The target is a fibronectin type-III domain-containing protein from the Bacteroidota/Chlorobiota group.

Target sequence: MKSMPVTNVSVTRGDENGEINITWDSLRHAELYVIQYGTGSRGDQKEDVSWKVADIINESNYTIKGLKKSKTYLFRVAAVTAKKQGPWSKTVKKSIDNN

Starting nanobody, numbered sequentially rather than by an antibody scheme: QVQLVESGGGSVQAGGSLRLSCAASGQIGKIPATGWFRQAPGKEREGVAALFILFGFTYYADSVKGRFTVSLDNAKNTVYLQMNSLKPEDTALYYCAAATLKRISLVREGSYPYWGQGTQVTVSA

Co-folded model of the target and the binder:
């Protein structure tokens, strides 16, 4: 069985400065989701980003905290199904602008 | 209710190995996730490894990936952390933690309601 990528990843401003909310469509077979973020090269979208794990959770939404203002971050999500991590979602970009 | 007791800490030379044990009293088989955390002097506690017990998914912090391995022995109701190629920067008090079935978060320490008392690991140069 092939794992499917997570789709409809959406990143919006969170309640506090430096927070973002990330949501996605759940996958029927997923046991967990791996959420990554990083600071990336501008406009390239290639996988040269130094990705960090925000968390690994069993829901389809998460709030990432502590992001620095005036920085642009890249985000992606992968589902974990039957002990295997599937393909990454499309990368989503979000700038943490002035408060 | 889960009680956790860590053991296996000690002093070792850099490059050496240690195996930490986390013995659980009660219902380890009903615990969906366990984690290992460490706190070095003057630093905040950080997650090092986690195991989602239901199907054996593992997570490792970048600083220990390839050197540390988490495993479970259901018969002994015990989770292990095998630490190889130890470095002085691995010196810390190591804690075992366990989460319930509700919301799972493998990385955040706040999602783990059950904690052991910790076992000291000291790695000399």
């Amino acid at each position: 069985m092939k794992s499917m990528p997570v789709t409809n990843v959406s990143v919006t401003r969170g309640d506090e400065n430096g927070e973002i909310n990330i949501t996605w469509d759940s996958l029927r077979h997923a046991e967990l989701y791996v959420i990554q973020y990083g600071t990336g090269s501008r406009g390239d979208q290639k996988e040269d980003v130094s990705w960090k794990v925000a968390d690994i959770i069993n829901e389809s939404n998460y709030t990432i905290k502590g992001l620095k203002k005036s920085k642009t971050y890249l985000f992606r999500v992968a589902a974990v199904t039957a002990k295997k991590q599937g393909p990454w979602s499309k990368t989503v970009k979000k700038s943490i602008d002035n408060n | 209710q889960v009680q956790l007791v860590e053991s296996g800490g000690g002093s070792v030379q850099a490059g050496g190995s240690l195996r930490l044990s986390c013995a659980a009293s009660g219902q380890i088989g009903k615990i969906p996730a366990t984690g290992w955390f460490r706190q070095a002097p003057g630093k905040e506690r950080e997650g090092v490894a986690a195991l989602f017990i239901l199907f054996g998914f593992t997570y490792y912090a970048d600083s220990v990936k390839g050197r540390f391995t988490v495993s479970l022995d259901n018969a002994k109701n015990t989770v292990y952390l095998q630490m190889n190629s130890l470095k002085p920067e691995d010196t810390a008090l190591y804690y075992c933690a366990a989460a319930t079935l509700k919301r799972i978060s493998l990385v955040r320490e706040g999602s783990y309601p059950y904690w052991g008392q910790g076992t000291q690991v000291t790695v000399s140069a």

All structures and binding outcomes here are computed predictions, not laboratory measurements.

What does the swap L54K, in the nanobody's CDR2, do to the complex?

Prediction: Affinity is expected to stay about the same, so the starting design remains the baseline. L54 has no consistent partner on the target, whereas lysine forms a salt bridge with target E31. Binder R108 also gains a salt bridge with target E59. The cost of taking charged groups out of water may cancel their attraction.

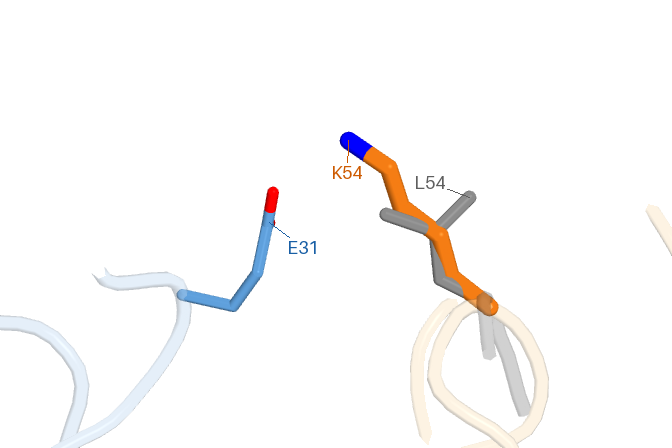
L54K beside target E31, with the old side chain gray, the new one orange and the target residue blue. The close-ups each come from a single predicted structure, whose polar contacts are dashed; only those that persist from model to model count as bonds in the text.

How does a design carrying R103H and L106Y, both in CDR3, compare with the baseline?

Prediction: The calculation strongly disfavors it, and both swaps are dropped. In the baseline, R103 forms a salt bridge with target E59, while L106 rests against target I56 and hydrogen-bonds through its backbone to target D55 and I56. The variant cannot be placed reliably, so its contacts are unknown. Losing the positive charge and adding a bulky phenol could each contribute.

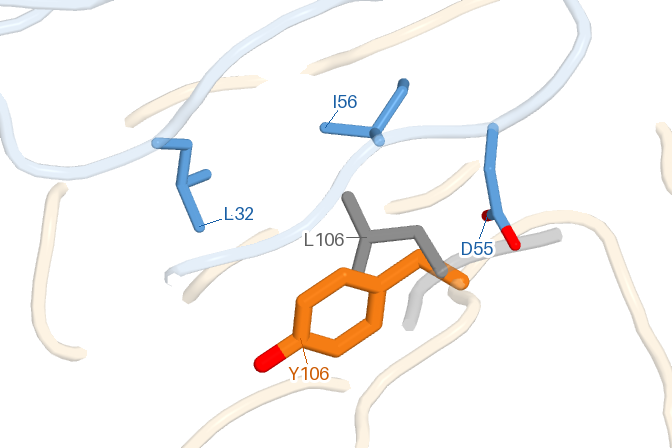
L106Y with target L32, D55 and I56.

What happens with L106F alone in CDR3?

Prediction: The complex is predicted to be about as stable as before, and the baseline stands. Phenylalanine keeps leucine's backbone hydrogen bonds and its contact with target I56. Nearby contacts shift: for example, binder F52 takes over from F57 against target I56. This position appears to tolerate a larger hydrophobic side chain without profiting from it.

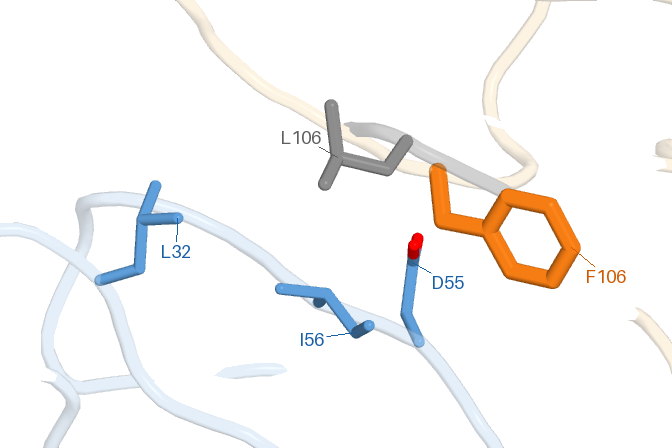
L106F among target L32, D55 and I56.

Suppose F55H in CDR2 is paired with V107S in CDR3. What follows?

Prediction: The pair is expected to reduce affinity sharply and is not kept. Originally F55 lies against target E31, A82 and K83, while V107 touches target D55 and hydrogen-bonds to it through the backbone. Both swaps make a nonpolar side chain polar, but no dependable bound structure emerges to show which matters more.

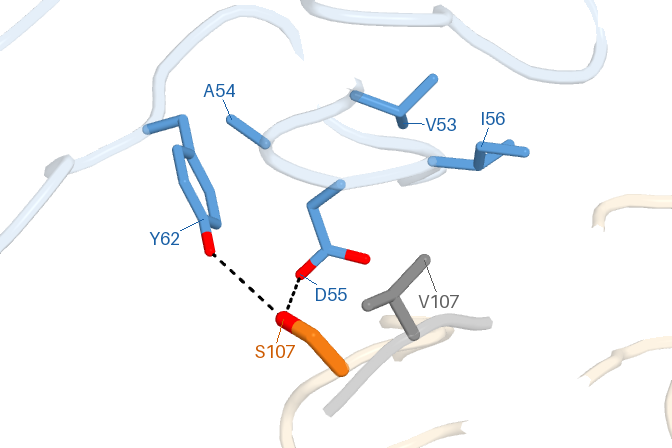
V107S with target V53, A54, D55, I56 and Y62.

What is the effect of K102R, which exchanges one positive CDR3 residue for another?

Prediction: This swap is predicted to stabilize the complex, and it enters the baseline. K102 only grazes N58, in a target loop, whereas R102 hydrogen-bonds to it through its backbone. Binder I104 also gains contact with target L32. Since the new bond comes from the main chain, arginine may act by changing how CDR3 sits.

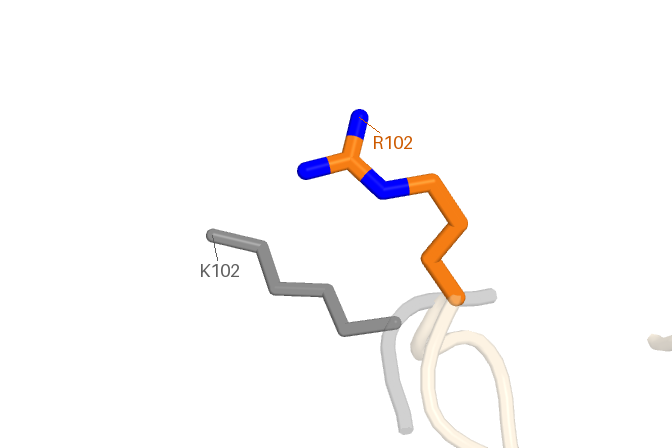
K102R, with no target residue near enough to be drawn.

With R102 in place, how do the CDR3 swaps L106N and V107Y fare?

Prediction: They are predicted to destabilize the complex severely, so the baseline is unchanged. L106 and V107 normally hold CDR3 along the target strand bearing D55 and I56. The variant has no trustworthy placement. Asparagine may be too polar beside target I56, tyrosine may be too large for valine's space, or both.

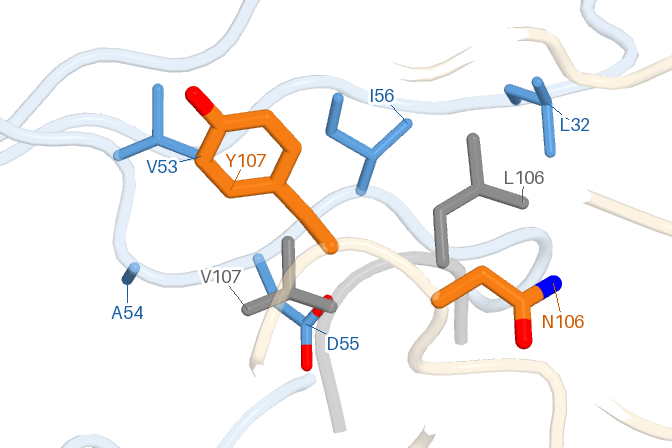
V107Y and L106N with target L32, V53, A54, D55 and I56.

What about V107A together with R108K, again in CDR3?

Prediction: A large drop in affinity is expected, and neither swap is retained. Both original residues engage target D55, R108 through a salt bridge. Alanine offers less surface, and lysine keeps the charge but lacks arginine's broad hydrogen-bonding group. These are only possible causes, because the variant's binding arrangement is uncertain.

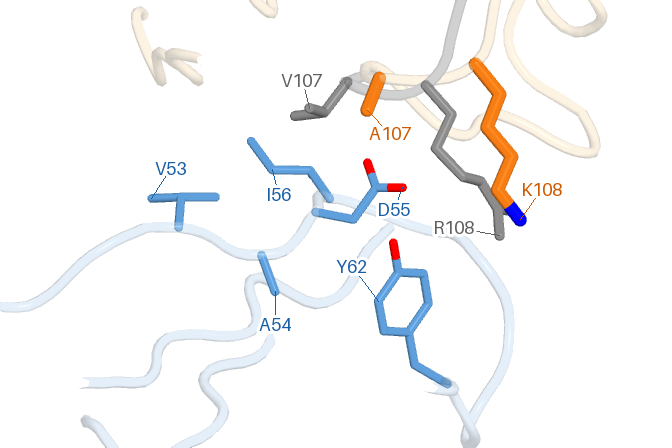
V107A and R108K with target V53, A54, D55, I56 and Y62.

Y59F removes a hydroxyl group from CDR2. How does the design respond?

Prediction: It is disfavored by the calculation, and Y59 stays. Either ring lies against target V53 and I56, but binder R108 loses its salt bridge with target D55 in the variant. The hydroxyl may help organize the binder's loops, although the contacts at position 59 do not themselves explain the result.

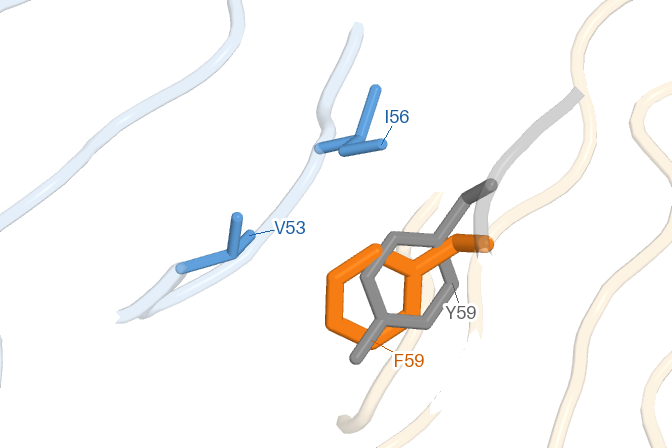
Y59F beside target V53 and I56.

What results from combining F55Y in CDR2 with L106N in CDR3?

Prediction: The combination is predicted to destabilize the complex greatly and is set aside. In the baseline, F55 meets target E31 and A82, and L106 meets target I56; the variant's contacts cannot be assigned with confidence. Both designs containing L106N fare poorly, which casts suspicion on asparagine there without isolating its effect.

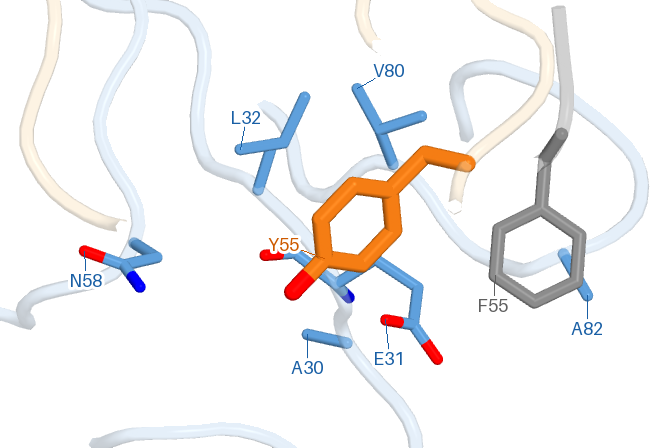
F55Y, laid onto the earlier design's pose, with target A30, E31, L32, N58, V80 and A82.

F57W in CDR2 and V107I in CDR3 each enlarge a hydrophobic side chain. What is their joint effect?

Prediction: They are expected to reduce affinity substantially, and the baseline holds. F57 sits among target L32, I56 and V80, and V107 sits against target D55. The variant yields no reliable bound arrangement. One or both sites may have little room for extra bulk, even of similar chemistry.

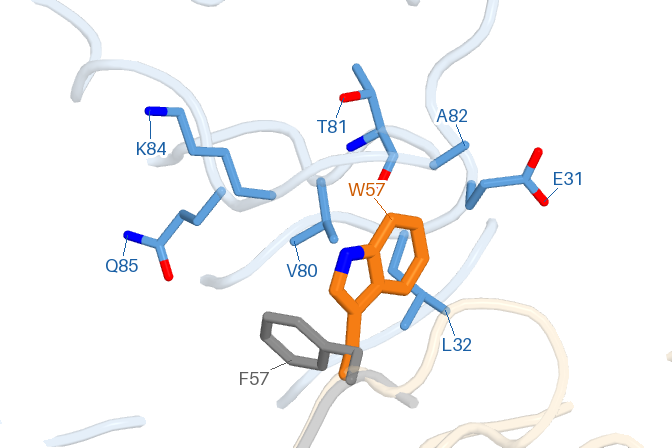
F57W, laid onto the earlier design's pose, with target E31, L32, V80, T81, A82, K84 and Q85.

How does the CDR3 swap S105Y compare with the baseline?

Prediction: The calculation disfavors it, so serine remains. S105 hydrogen-bonds to target D55. Tyrosine gives up that bond and instead leans on target D55, I57 and Y62. Binder R108 gains a backbone hydrogen bond to target D55, while binder I104 loses target L32. The broader contact apparently does not repay what is lost.

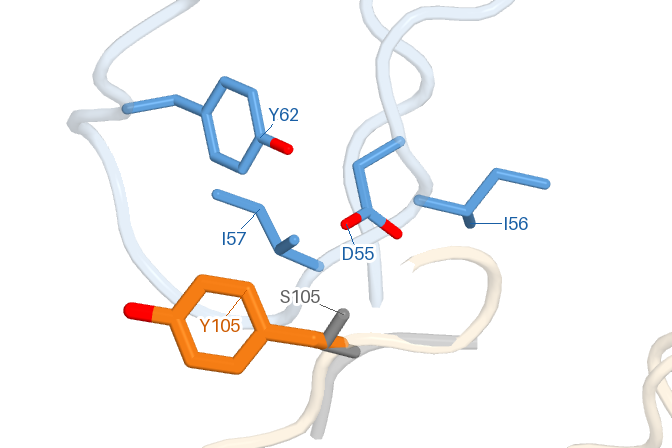
S105Y with target D55, I56, I57 and Y62.

What does F55V do in CDR2?

Prediction: Little change in affinity is expected, and the swap is not adopted. Phenylalanine touches target E31 and A82, whereas valine touches target E31 and K83. An aromatic ring therefore seems dispensable beside this partly charged patch.

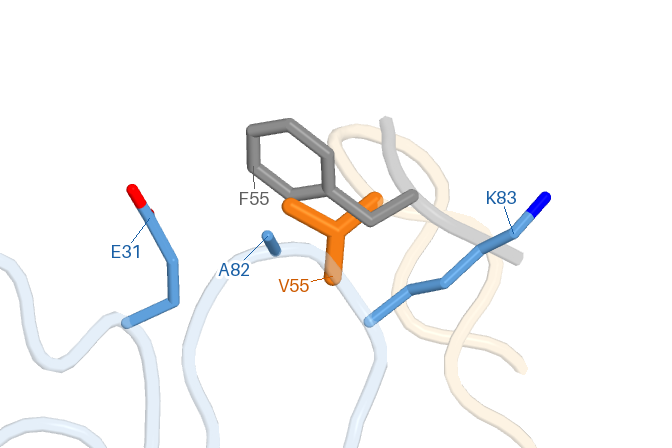
F55V beside target E31, A82 and K83.

How does the design fare with R102S and S105N in CDR3?

Prediction: It is strongly disfavored by the calculation, and both swaps are discarded. S102 only brushes target N58, without the backbone hydrogen bond that R102 makes, and binder I104 loses target L32. N105 still hydrogen-bonds to target D55 and adds contact with target I57. Undoing the gains of K102R is a plausible cause, though the larger residue at 105 may also contribute.

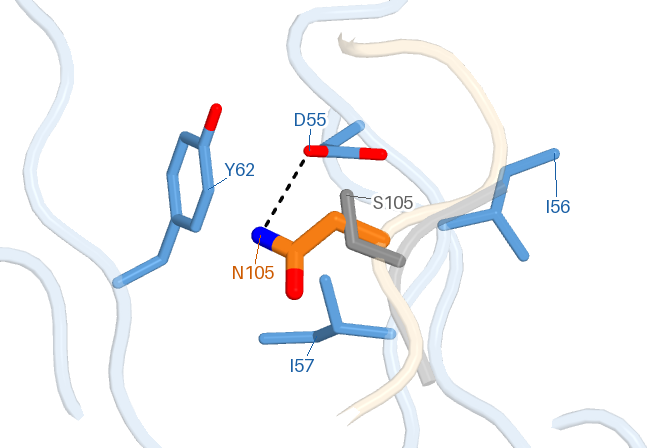
S105N with target D55, I56, I57 and Y62.

What happens when the neighboring CDR2 swaps L54K and F55H are made together?

Prediction: They are expected to enhance affinity, and both join R102 in the baseline. Unlike leucine, K54 lies against target E31 and forms a salt bridge with it. H55 keeps phenylalanine's contacts with target E31 and A82 and adds target K83, although binder I104 loses target L32. Polar side chains plausibly suit this charged patch. L54K alone makes little difference to the starting design, and F55H is not tested alone, so the credit belongs to the pair. The result also makes V107S the likelier problem in the earlier F55H design.

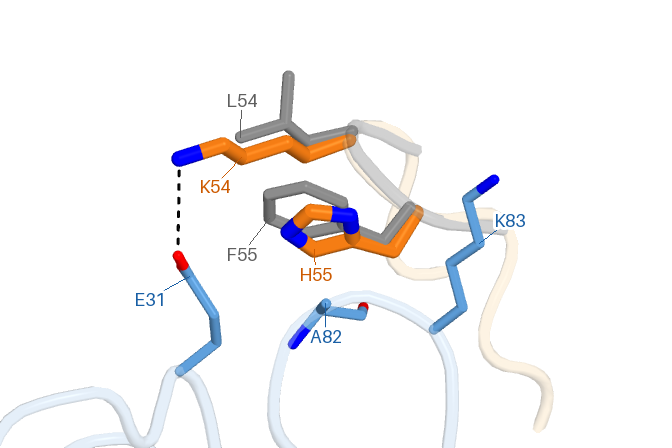
F55H and L54K with target E31, A82 and K83.

From this baseline, what do H55E in CDR2 and R103H in CDR3 bring?

Prediction: Marked destabilization of the complex is predicted, and neither is carried forward. E55 touches target E31 and L32 but loses histidine's contacts with target A82 and K83, and binder K54 loses its salt bridge to target E31. H103 hydrogen-bonds to target E59 where arginine forms a salt bridge. Both swaps make the binder less positive next to acidic residues, which probably worsens the charge match.

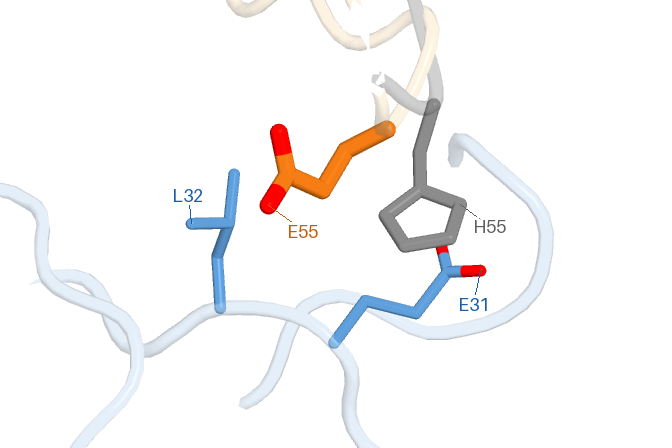
H55E with target E31 and L32, the old binder laid onto the new pose.

What is the outcome of H55Y in CDR2 with V107P in CDR3?

Prediction: The calculation heavily disfavors this design, leaving the baseline intact. H55 normally contacts target E31, A82 and K83, and the V107 backbone bonds to target D55. How the variant would sit is unresolved. Proline has no backbone NH to donate, which could break that bond, but a contribution from tyrosine cannot be excluded.

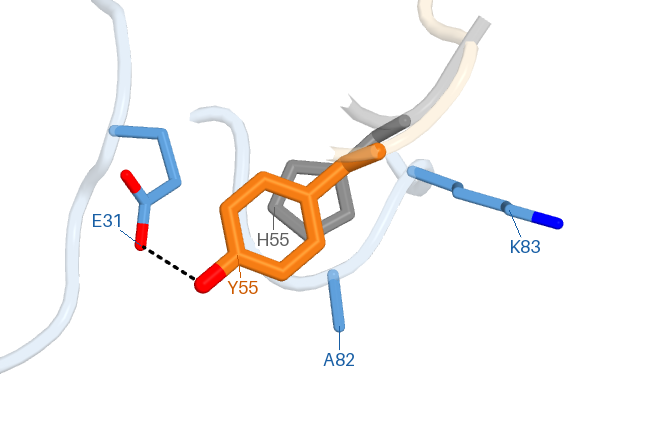
H55Y beside target E31, A82 and K83.

Consider F52Y in CDR2 alongside L106A in CDR3. How do they compare?

Prediction: These swaps are expected to reduce affinity and are not kept. F52 touches target E31 and L32, whereas Y52 touches target L32 and I56 and hydrogen-bonds to the latter's backbone. A106 makes a backbone hydrogen bond to target D55 but loses leucine's packing and main-chain pairing with target I56. Tyrosine's new bond may be a poor substitute for that pairing, though the two effects cannot be separated.

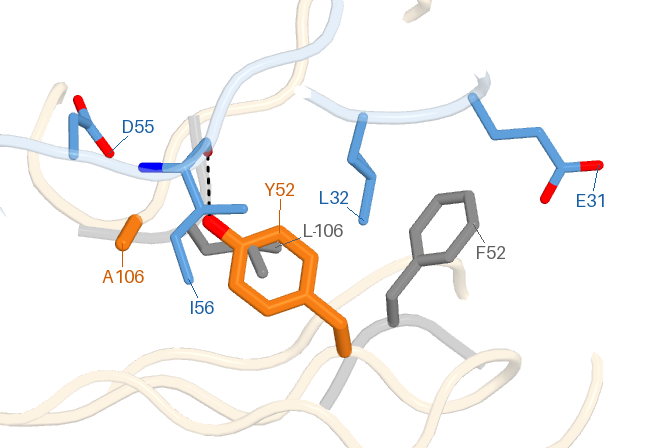
F52Y and L106A with target E31, L32, D55 and I56.

What does V107A do by itself in CDR3?

Prediction: It is predicted to destabilize the complex, so valine stays. Alanine keeps both the contact and the backbone hydrogen bond with target D55, so the contacts offer no explanation. Valine's branched side chain may better support the backbone shape needed along the target strand.

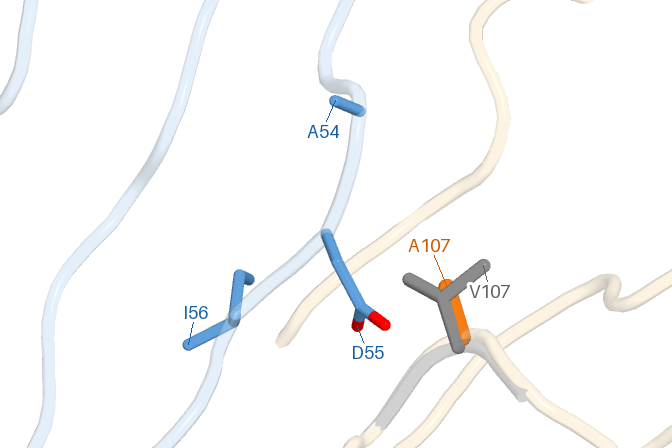
V107A beside target A54, D55 and I56.

How does the CDR2 swap F57L turn out?

Prediction: Affinity is expected to fall steeply, and F57 is retained. Leucine still touches target I56 and V80. Elsewhere, binder I104 regains target L32, but binder R102 loses its backbone hydrogen bond to target N58. The flat ring may help seat the whole nanobody in a way that leucine cannot.

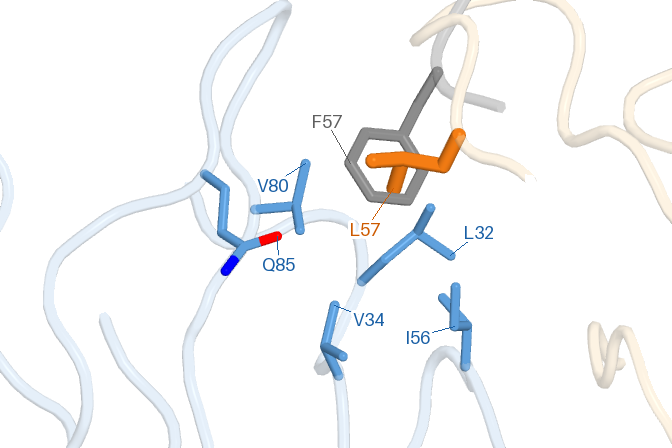
F57L with target L32, V34, I56, V80 and Q85.

The best design overall carries L54K, F55H and K102R. The calculation strongly favors it over the starting nanobody, and its interface is predicted with confidence.

Final sequence: QVQLVESGGGSVQAGGSLRLSCAASGQIGKIPATGWFRQAPGKEREGVAALFIKHGFTYYADSVKGRFTVSLDNAKNTVYLQMNSLKPEDTALYYCAAATLRRISLVREGSYPYWGQGTQVTVSA

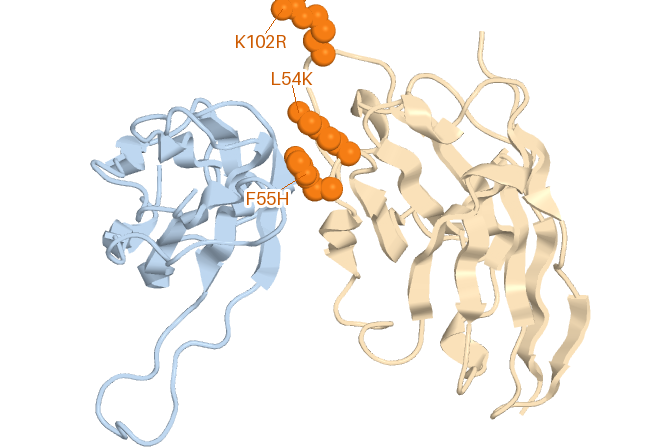
The whole final complex, with the target pale blue, the binder pale orange and the side chains that differ from the start as orange spheres.

Against this target, the predictions favor a CDR3 that follows target residues D55 to E59, with backbone hydrogen bonds from binder R102, I104, L106 and V107. They prefer arginine at 102, serine at 105 to bond with target D55, leucine or phenylalanine at 106 against target I56, and valine at 107. Binder R103 and R108 supply positive charge for target E59 and D55, respectively.

In CDR2, they favor the aromatic residues F52, F57 and Y59 over the hydrophobic surface formed by target L32, V53, I56 and V80. Beside target E31, A82 and K83, the preferred pair is binder K54 with H55, although position 55 also tolerates valine in an earlier baseline.

The single swaps that the predictions advise against are F57L, Y59F, S105Y and V107A. Paired swaps add less certain warnings against polar or very small residues at 106, other replacements for V107, tryptophan at 57, an acidic residue at 55, and loss of arginine at 102, 103 or 108.